# Pairing with a strand and covering a helix on an electron transfer flavoprotein domain

This site posed a double chemical problem: a strand edge offered backbone hydrogen bonds, while the helix beside it exposed aromatic and aliphatic side chains among serines and a glutamate. The target was the electron transfer flavoprotein alpha/beta-subunit N-terminal domain-containing protein from an Acidimicrobiaceae bacterium. All structures and binding effects here were computed, and none was measured.

Target sequence: MEITWDVIDSHAYQFRNIGVKADTSVLVLGDRSSEPSIRDVARLALQSIGAPVVEVLSTAAFSGETQYENFTTELVSSCFSSSDYVIDCTIEKLTRNLDLDSIERSGTQIFVEGENTWIPVGETAKHR

Starting minibinder, 64 residues: MRAELERDRDYLEAKLELIRNGEFRPEDNRIYVRGLDIEANNPKIMERYLKRLIPVFDKELERQ

Structure prediction before any mutation:
Amino acid sequence: MEITWDVIDSHAYQFRNIGVKADTSVLVLGDRSSEPSIRDVARLALQSIGAPVVEVLSTAAFSGETQYENFTTELVSSCFSSSDYVIDCTIEKLTRNLDLDSIERSGTQIFVEGENTWIPVGETAKHR
Amino acid sequence: MRAELERDRDYLEAKLELIRNGEFRPEDNRIYVRGLDIEANNPKIMERYLKRLIPVFDKELERQ
């Protein structure tokens, strides 16, 4: 994807519409397979709003089948709970193995990418 | 206790101390631990993350 001001502005408007402001902390989540341009667009859009951003890139699978994968999942869950919003750019859908209800009870809202839009994680099946 | 977990926890604590002491540099807003590459755009948000991550390591060390 080519990064242009129009693309950045479009994503910034979407982030503002879901409630992102300069005092809103946002986690941008990526994996080994995630498209770097999507992560860069999200980061640049959030920077244009002035929001504090943490980008987390994972090289581990979140299958939950090993002690190390379970621990990494706990670390990612702690990162999610430390932000107001999560912007999930992963191809491997790393959020599948997380306790999303617990994270959302902490006040964190989770969105996934869907064809140039950001969709609440609980609503992804409705837009497919 | 697993020595890797202790090294990782100590690494996180050292980063937190650098932020709290005001010895922040741009590279201190990026950490790598347990296959996670974490980069913050300011030290205040990194400090929040470090404060939340360290107890997760402490809890895991108690399980070992």

The binder's second strand ran along target E55 and L57, and its second helix lay across target F71, L75 and C79. Each step applied one or more swaps to the incumbent, the best binder so far, and was compared with it.

## Step 1: E60A

Binder E60, in the second helix, hydrogen-bonded to target Q67, touched F71 and sat near the like-charged E74. With alanine, predicted affinity was about the same, and the incumbent stayed. A60 still touched target F71; relief of repulsion may have offset the lost hydrogen bond.

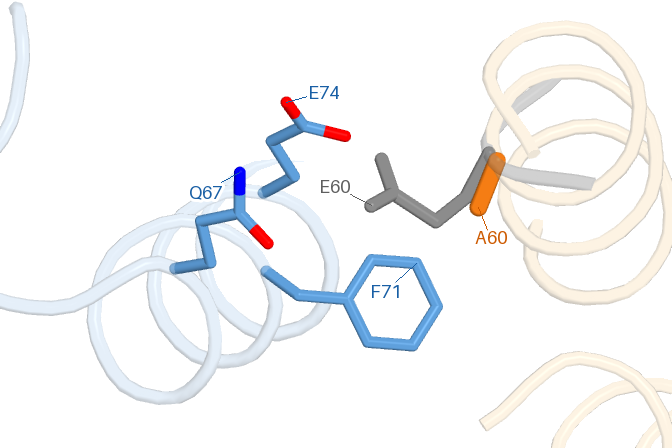
E60A near target Q67, F71 and E74, with the old side chain gray, the new one orange and target residues blue. Only one of the repeated predictions is pictured each time, with dashes for its possible hydrogen bonds; the text counts only contacts that most of the models share.

## Step 2: L5V, L36R and L53I

Binder L5, in the first helix, touched target F71; strand residue L36 met target S58, T72, L75 and V76; and second-helix L53 covered target L75 and C79. The result was a far poorer predicted binder and was discarded.

R36 reached only target V56 and S58, I53 lost target C79, and V5 kept its contact. Placing a charge against a largely nonpolar patch was the likeliest cause, though it was not isolated.

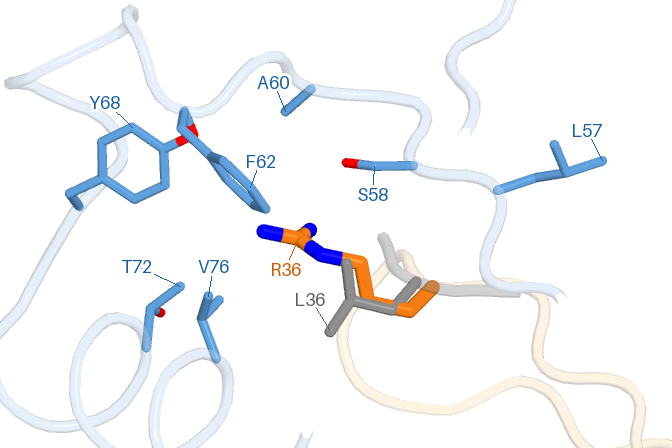
L36R among target S58, Y68, T72 and V76.

## Step 3: E39V

Binder E39 paired its backbone with target E55, bringing two acidic side chains close. Valine left predicted binding essentially unchanged and was not kept. The pairing survived without the charge, suggesting that the repulsion cost little.

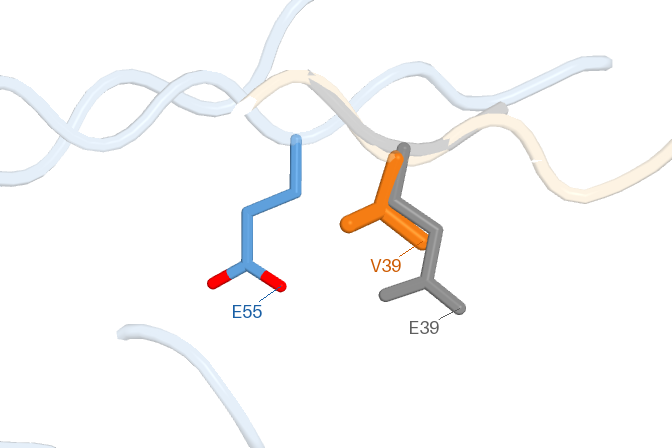
E39V beside target E55.

## Step 4: E60Q

Binder E60, next to target Q67, F71 and E74, became its neutral amide counterpart. Predicted affinity increased, and this design became the incumbent.

Q60 retained target F71 but lost both the Q67 bond and the repulsion from E74. Since alanine had also removed the charge without benefit, glutamine's length or polarity may have mattered; the contacts did not settle this.

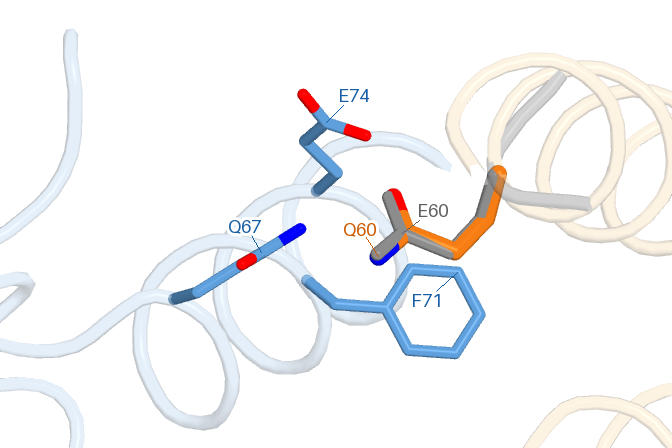
E60Q near target Q67, F71 and E74.

## Step 5: D37P, E39G and F57Y

Binder strand residues D37 and E39 paired with target L57 and E55, while helical F57 rested on target F71 and L75. The swaps brought a large predicted loss and were dropped.

Both pairings persisted, and P37 touched target R32 and L57, but binder G35 lost its bonds to target T59. Y57 kept the phenylalanine's partners. Proline and glycine generally suit strands poorly and may have unsettled this one.

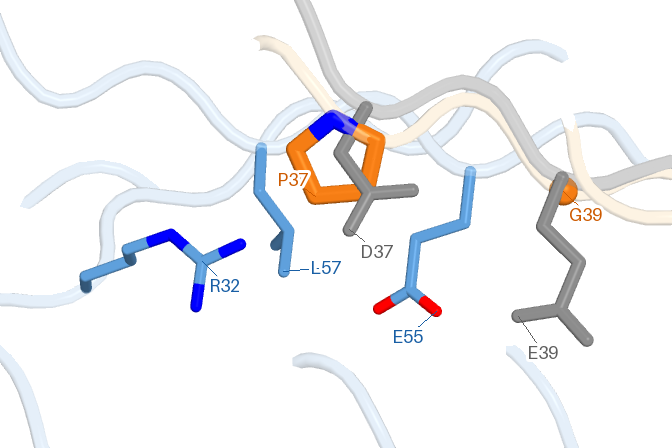
D37P and E39G with target R32, E55 and L57.

## Step 6: Y32F, R34L and D37E

Binder Y32, in the first strand, grazed target T59; loop residue R34 lay against target F71 and L75; and D37 paired with target L57. By the model, this variant was much less likely to bind, so the incumbent stood.

L34 added contact with target Y68, E37 stayed paired, and F32 had no lasting partner. Farther away, binder N41 lost contacts with target A51, P52 and V53. The local changes did not explain so large an effect.

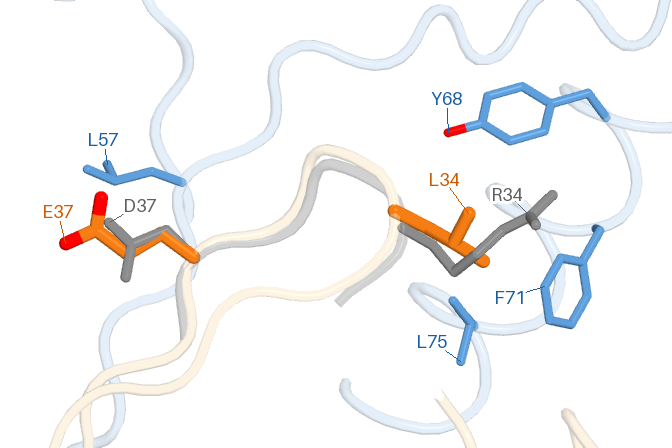
R34L and D37E with target L57, Y68, F71 and L75.

## Step 7: I38L, R48H and Q60L

On the binder strand, I38 touched target V56. In the helix, R48 leaned on target S82 and bonded to its backbone, and Q60 met target F71. Together the swaps were predicted to weaken binding, and none was retained.

L38 added target V54, H48 kept only the hydrogen bond, and L60 stayed on target F71. Losing isoleucine's strand-favoring branch might have contributed, but no swap could be singled out.

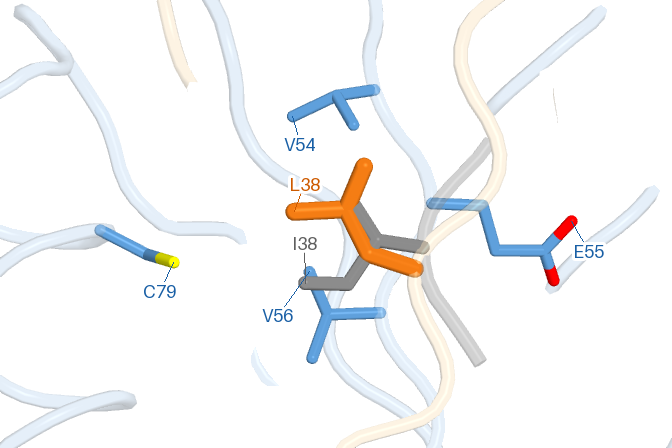
I38L near target V54, V56 and C79.

## Step 8: D37H

Binder D37 met target L57 only through backbone pairing. Histidine made no appreciable difference to predicted affinity and was not adopted. The same bond formed, consistent with some side-chain freedom here.

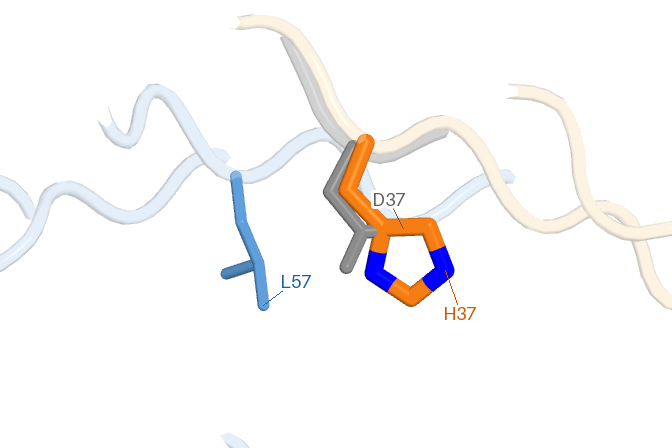
D37H beside target L57.

## Step 9: I45Y

Binder I45, early in the second helix, rested against target V54. Predicted affinity decreased with tyrosine, so isoleucine stayed. Y45 lay on target S25 and P52 instead and made no hydrogen bond to the target, perhaps because the ring fitted poorly in these surroundings.

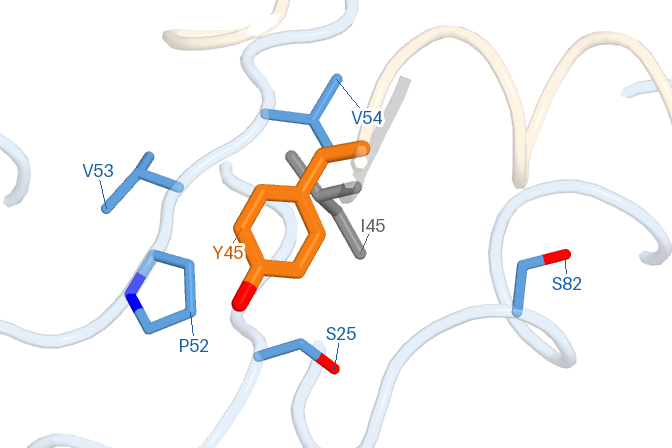
I45Y near target S25, P52 and V54.

## Step 10: R34G, Y49V and F57Y

Binder R34 and F57 both touched target F71 and L75. Helical Y49 covered target V54, C79 and S82 and hydrogen-bonded to S83 and the C79 backbone. The combination gave a predicted gain, and all three swaps entered the incumbent.

V49 kept only target V54, and Y57 held the same partners as before. The backbones of binder G34 and G35 bonded to target T72 and Y68, respectively, while L36 gained target V56 and T72. A more flexible loop may have settled closer, although the credit belonged to the set.

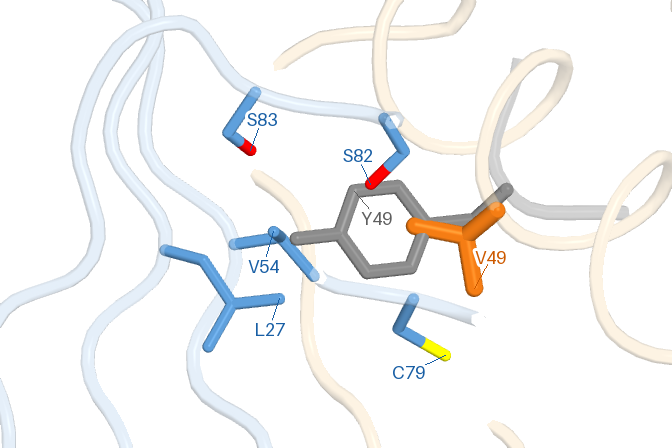
Y49V among target V54, C79, S82 and S83.

## Step 11: I45Y

With valine at binder position 49, I45 now touched target P52, V53 and V54. Tyrosine made a poorer predicted binder and was set aside. Y45 kept those partners, added target S25 and V26, and hydrogen-bonded to S83 and the V26 backbone. These richer contacts did not explain the loss; strain or the cost of burying a hydroxyl may have outweighed them.

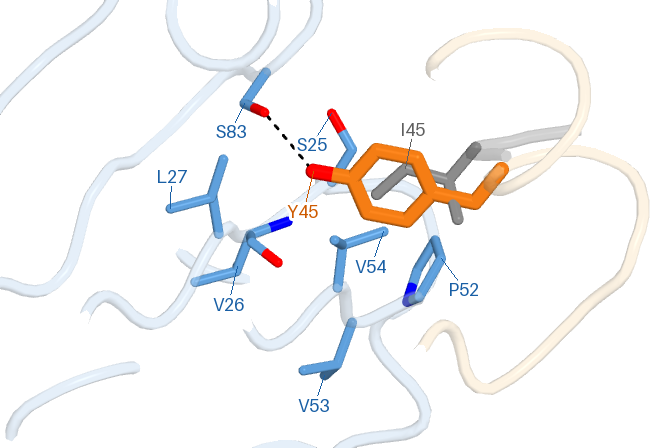
I45Y among target S25, V26, P52, V54 and S83.

## Step 12: N41L, R48L and Q60S

Binder loop residue N41 bonded to the target V53 backbone through both its backbone and side chain. R48 bonded to target S25 and S82, and Q60 touched target F71. The model rated the variant less likely to bind, and it was dropped.

L41 lost steady contact, L48 only brushed target S82, and S60 still met target F71. Leucine side chains cannot hydrogen-bond, which plausibly hurt at this polar end, though shortening Q60 could also have contributed.

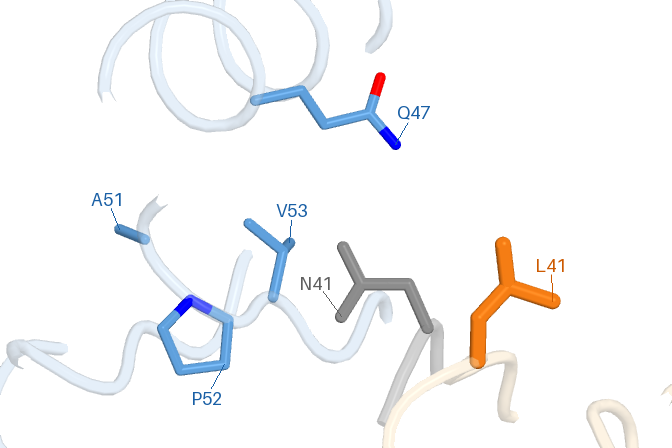
N41L near target A51, P52 and V53.

## Step 13: D37H, N42D and R52G

Binder D37 paired with target L57, and loop residue N42 skimmed target P52. Helical R52 lay on target S78 and C79, bonding to S81 and, through its backbone, to S78. Predicted binding held level, leaving the incumbent in place.

H37 stayed paired, D42 settled against target P52, and G52 kept only the backbone bond. The arginine side chain appeared dispensable, or its loss was compensated.

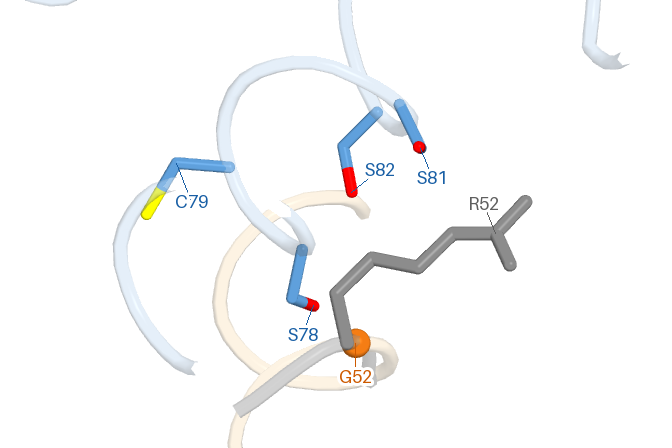
R52G beside target S78, C79, S81 and S82.

## Step 14: N41R

Binder N41, hydrogen-bonded to target V53, became arginine. The design was about as likely to bind, by the model, and was not carried forward. R41 scarcely reached target V53, suggesting that losing the asparagine's bonds did not by itself explain step 12.

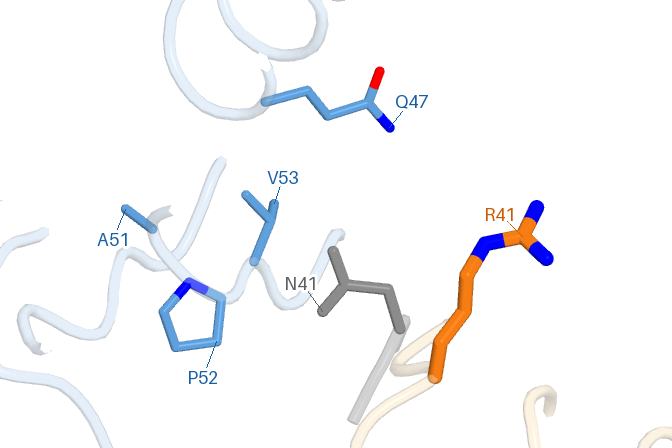
N41R near target A51, P52 and V53.

## Step 15: N42D

Binder N42 made only glancing contact with target P52. Aspartate produced neither a predicted gain nor a loss, and the incumbent remained. D42 sat more firmly on that proline, a contact apparently worth little.

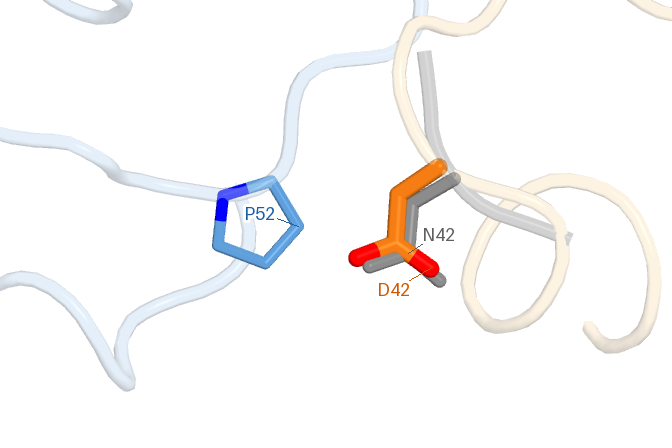
N42D beside target P52.

## Step 16: D58T

Binder D58, in the second helix, had no persistent target partner. Predicted affinity hardly moved with threonine, which was not kept. T58 also stayed clear of the target, the probable reason.

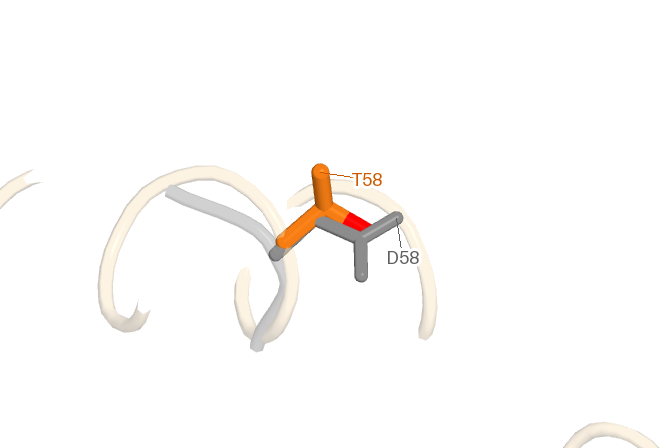
D58T, with no target residue near enough to be drawn.

## Step 17: N29L, I45Y and R52G

Binder loop residue N29 had no stable target contact, I45 touched target P52, V53 and V54, and R52 engaged target S78, C79 and S81. These swaps were predicted to strengthen binding, and the design became the incumbent.

Y45 made its step 11 contacts, and also lay against target S83 and bonded to the L27 backbone. G52 kept its backbone bond to target S78, and L29 remained off the interface. Since I45Y alone had twice brought a predicted loss, removing the arginine may have let the ring seat better, but an indirect effect of N29L could not be excluded.

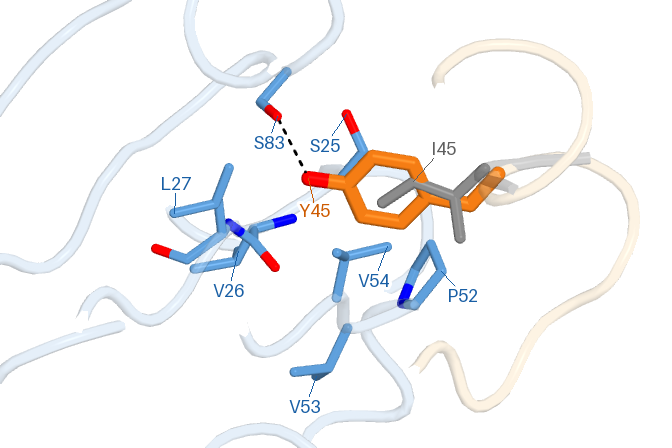
I45Y among target V26, L27, P52, V54 and S83.

## The accumulated swaps

The step 17 design was the best overall and a far better predicted binder than the start, with a confidently modelled interface. It carried N29L, R34G, I45Y, Y49V, R52G, F57Y and E60Q.

Its sequence: MRAELERDRDYLEAKLELIRNGEFRPEDLRIYVGGLDIEANNPKYMERVLKGLIPVYDKQLERQ

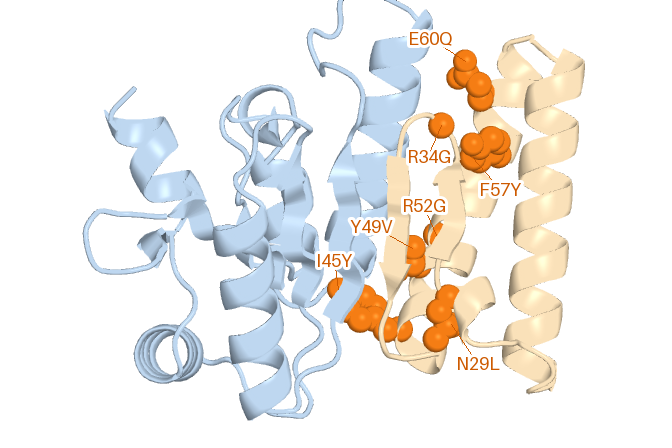
The whole complex, with the target pale blue, the binder pale orange and side chains changed from the start as orange spheres.

## What the predictions favored

The predictions favored backbone pairing from binder G35, D37 and E39 to target T59, L57 and E55, with nonpolar L36 bridging the target's strand and helix and I38 on target V56. Binder L5, L53, V56 and an aromatic residue at 57 covered target F71 and L75. Nearby, glutamine did better than glutamate or alanine at binder position 60, and binder R63 formed a salt bridge with target E74.

At the polar end, the preferred designs kept binder R48 as a hydrogen-bond donor. Binder Y45 was favored only alongside L29 and G52, and binder G34, V49 and Y57 were likewise supported only as a set. Single swaps at binder positions 37, 39, 41, 42 and 58 changed little.

The models disfavored combinations that put a charge at binder position 36, proline and glycine in the pairing strand, or leucines at 41 and 48, as well as Y32F with R34L and D37E, and I38L with R48H and Q60L. Overall they favored an intact strand and a covered nonpolar patch, and extra contacts alone did not ensure a predicted gain.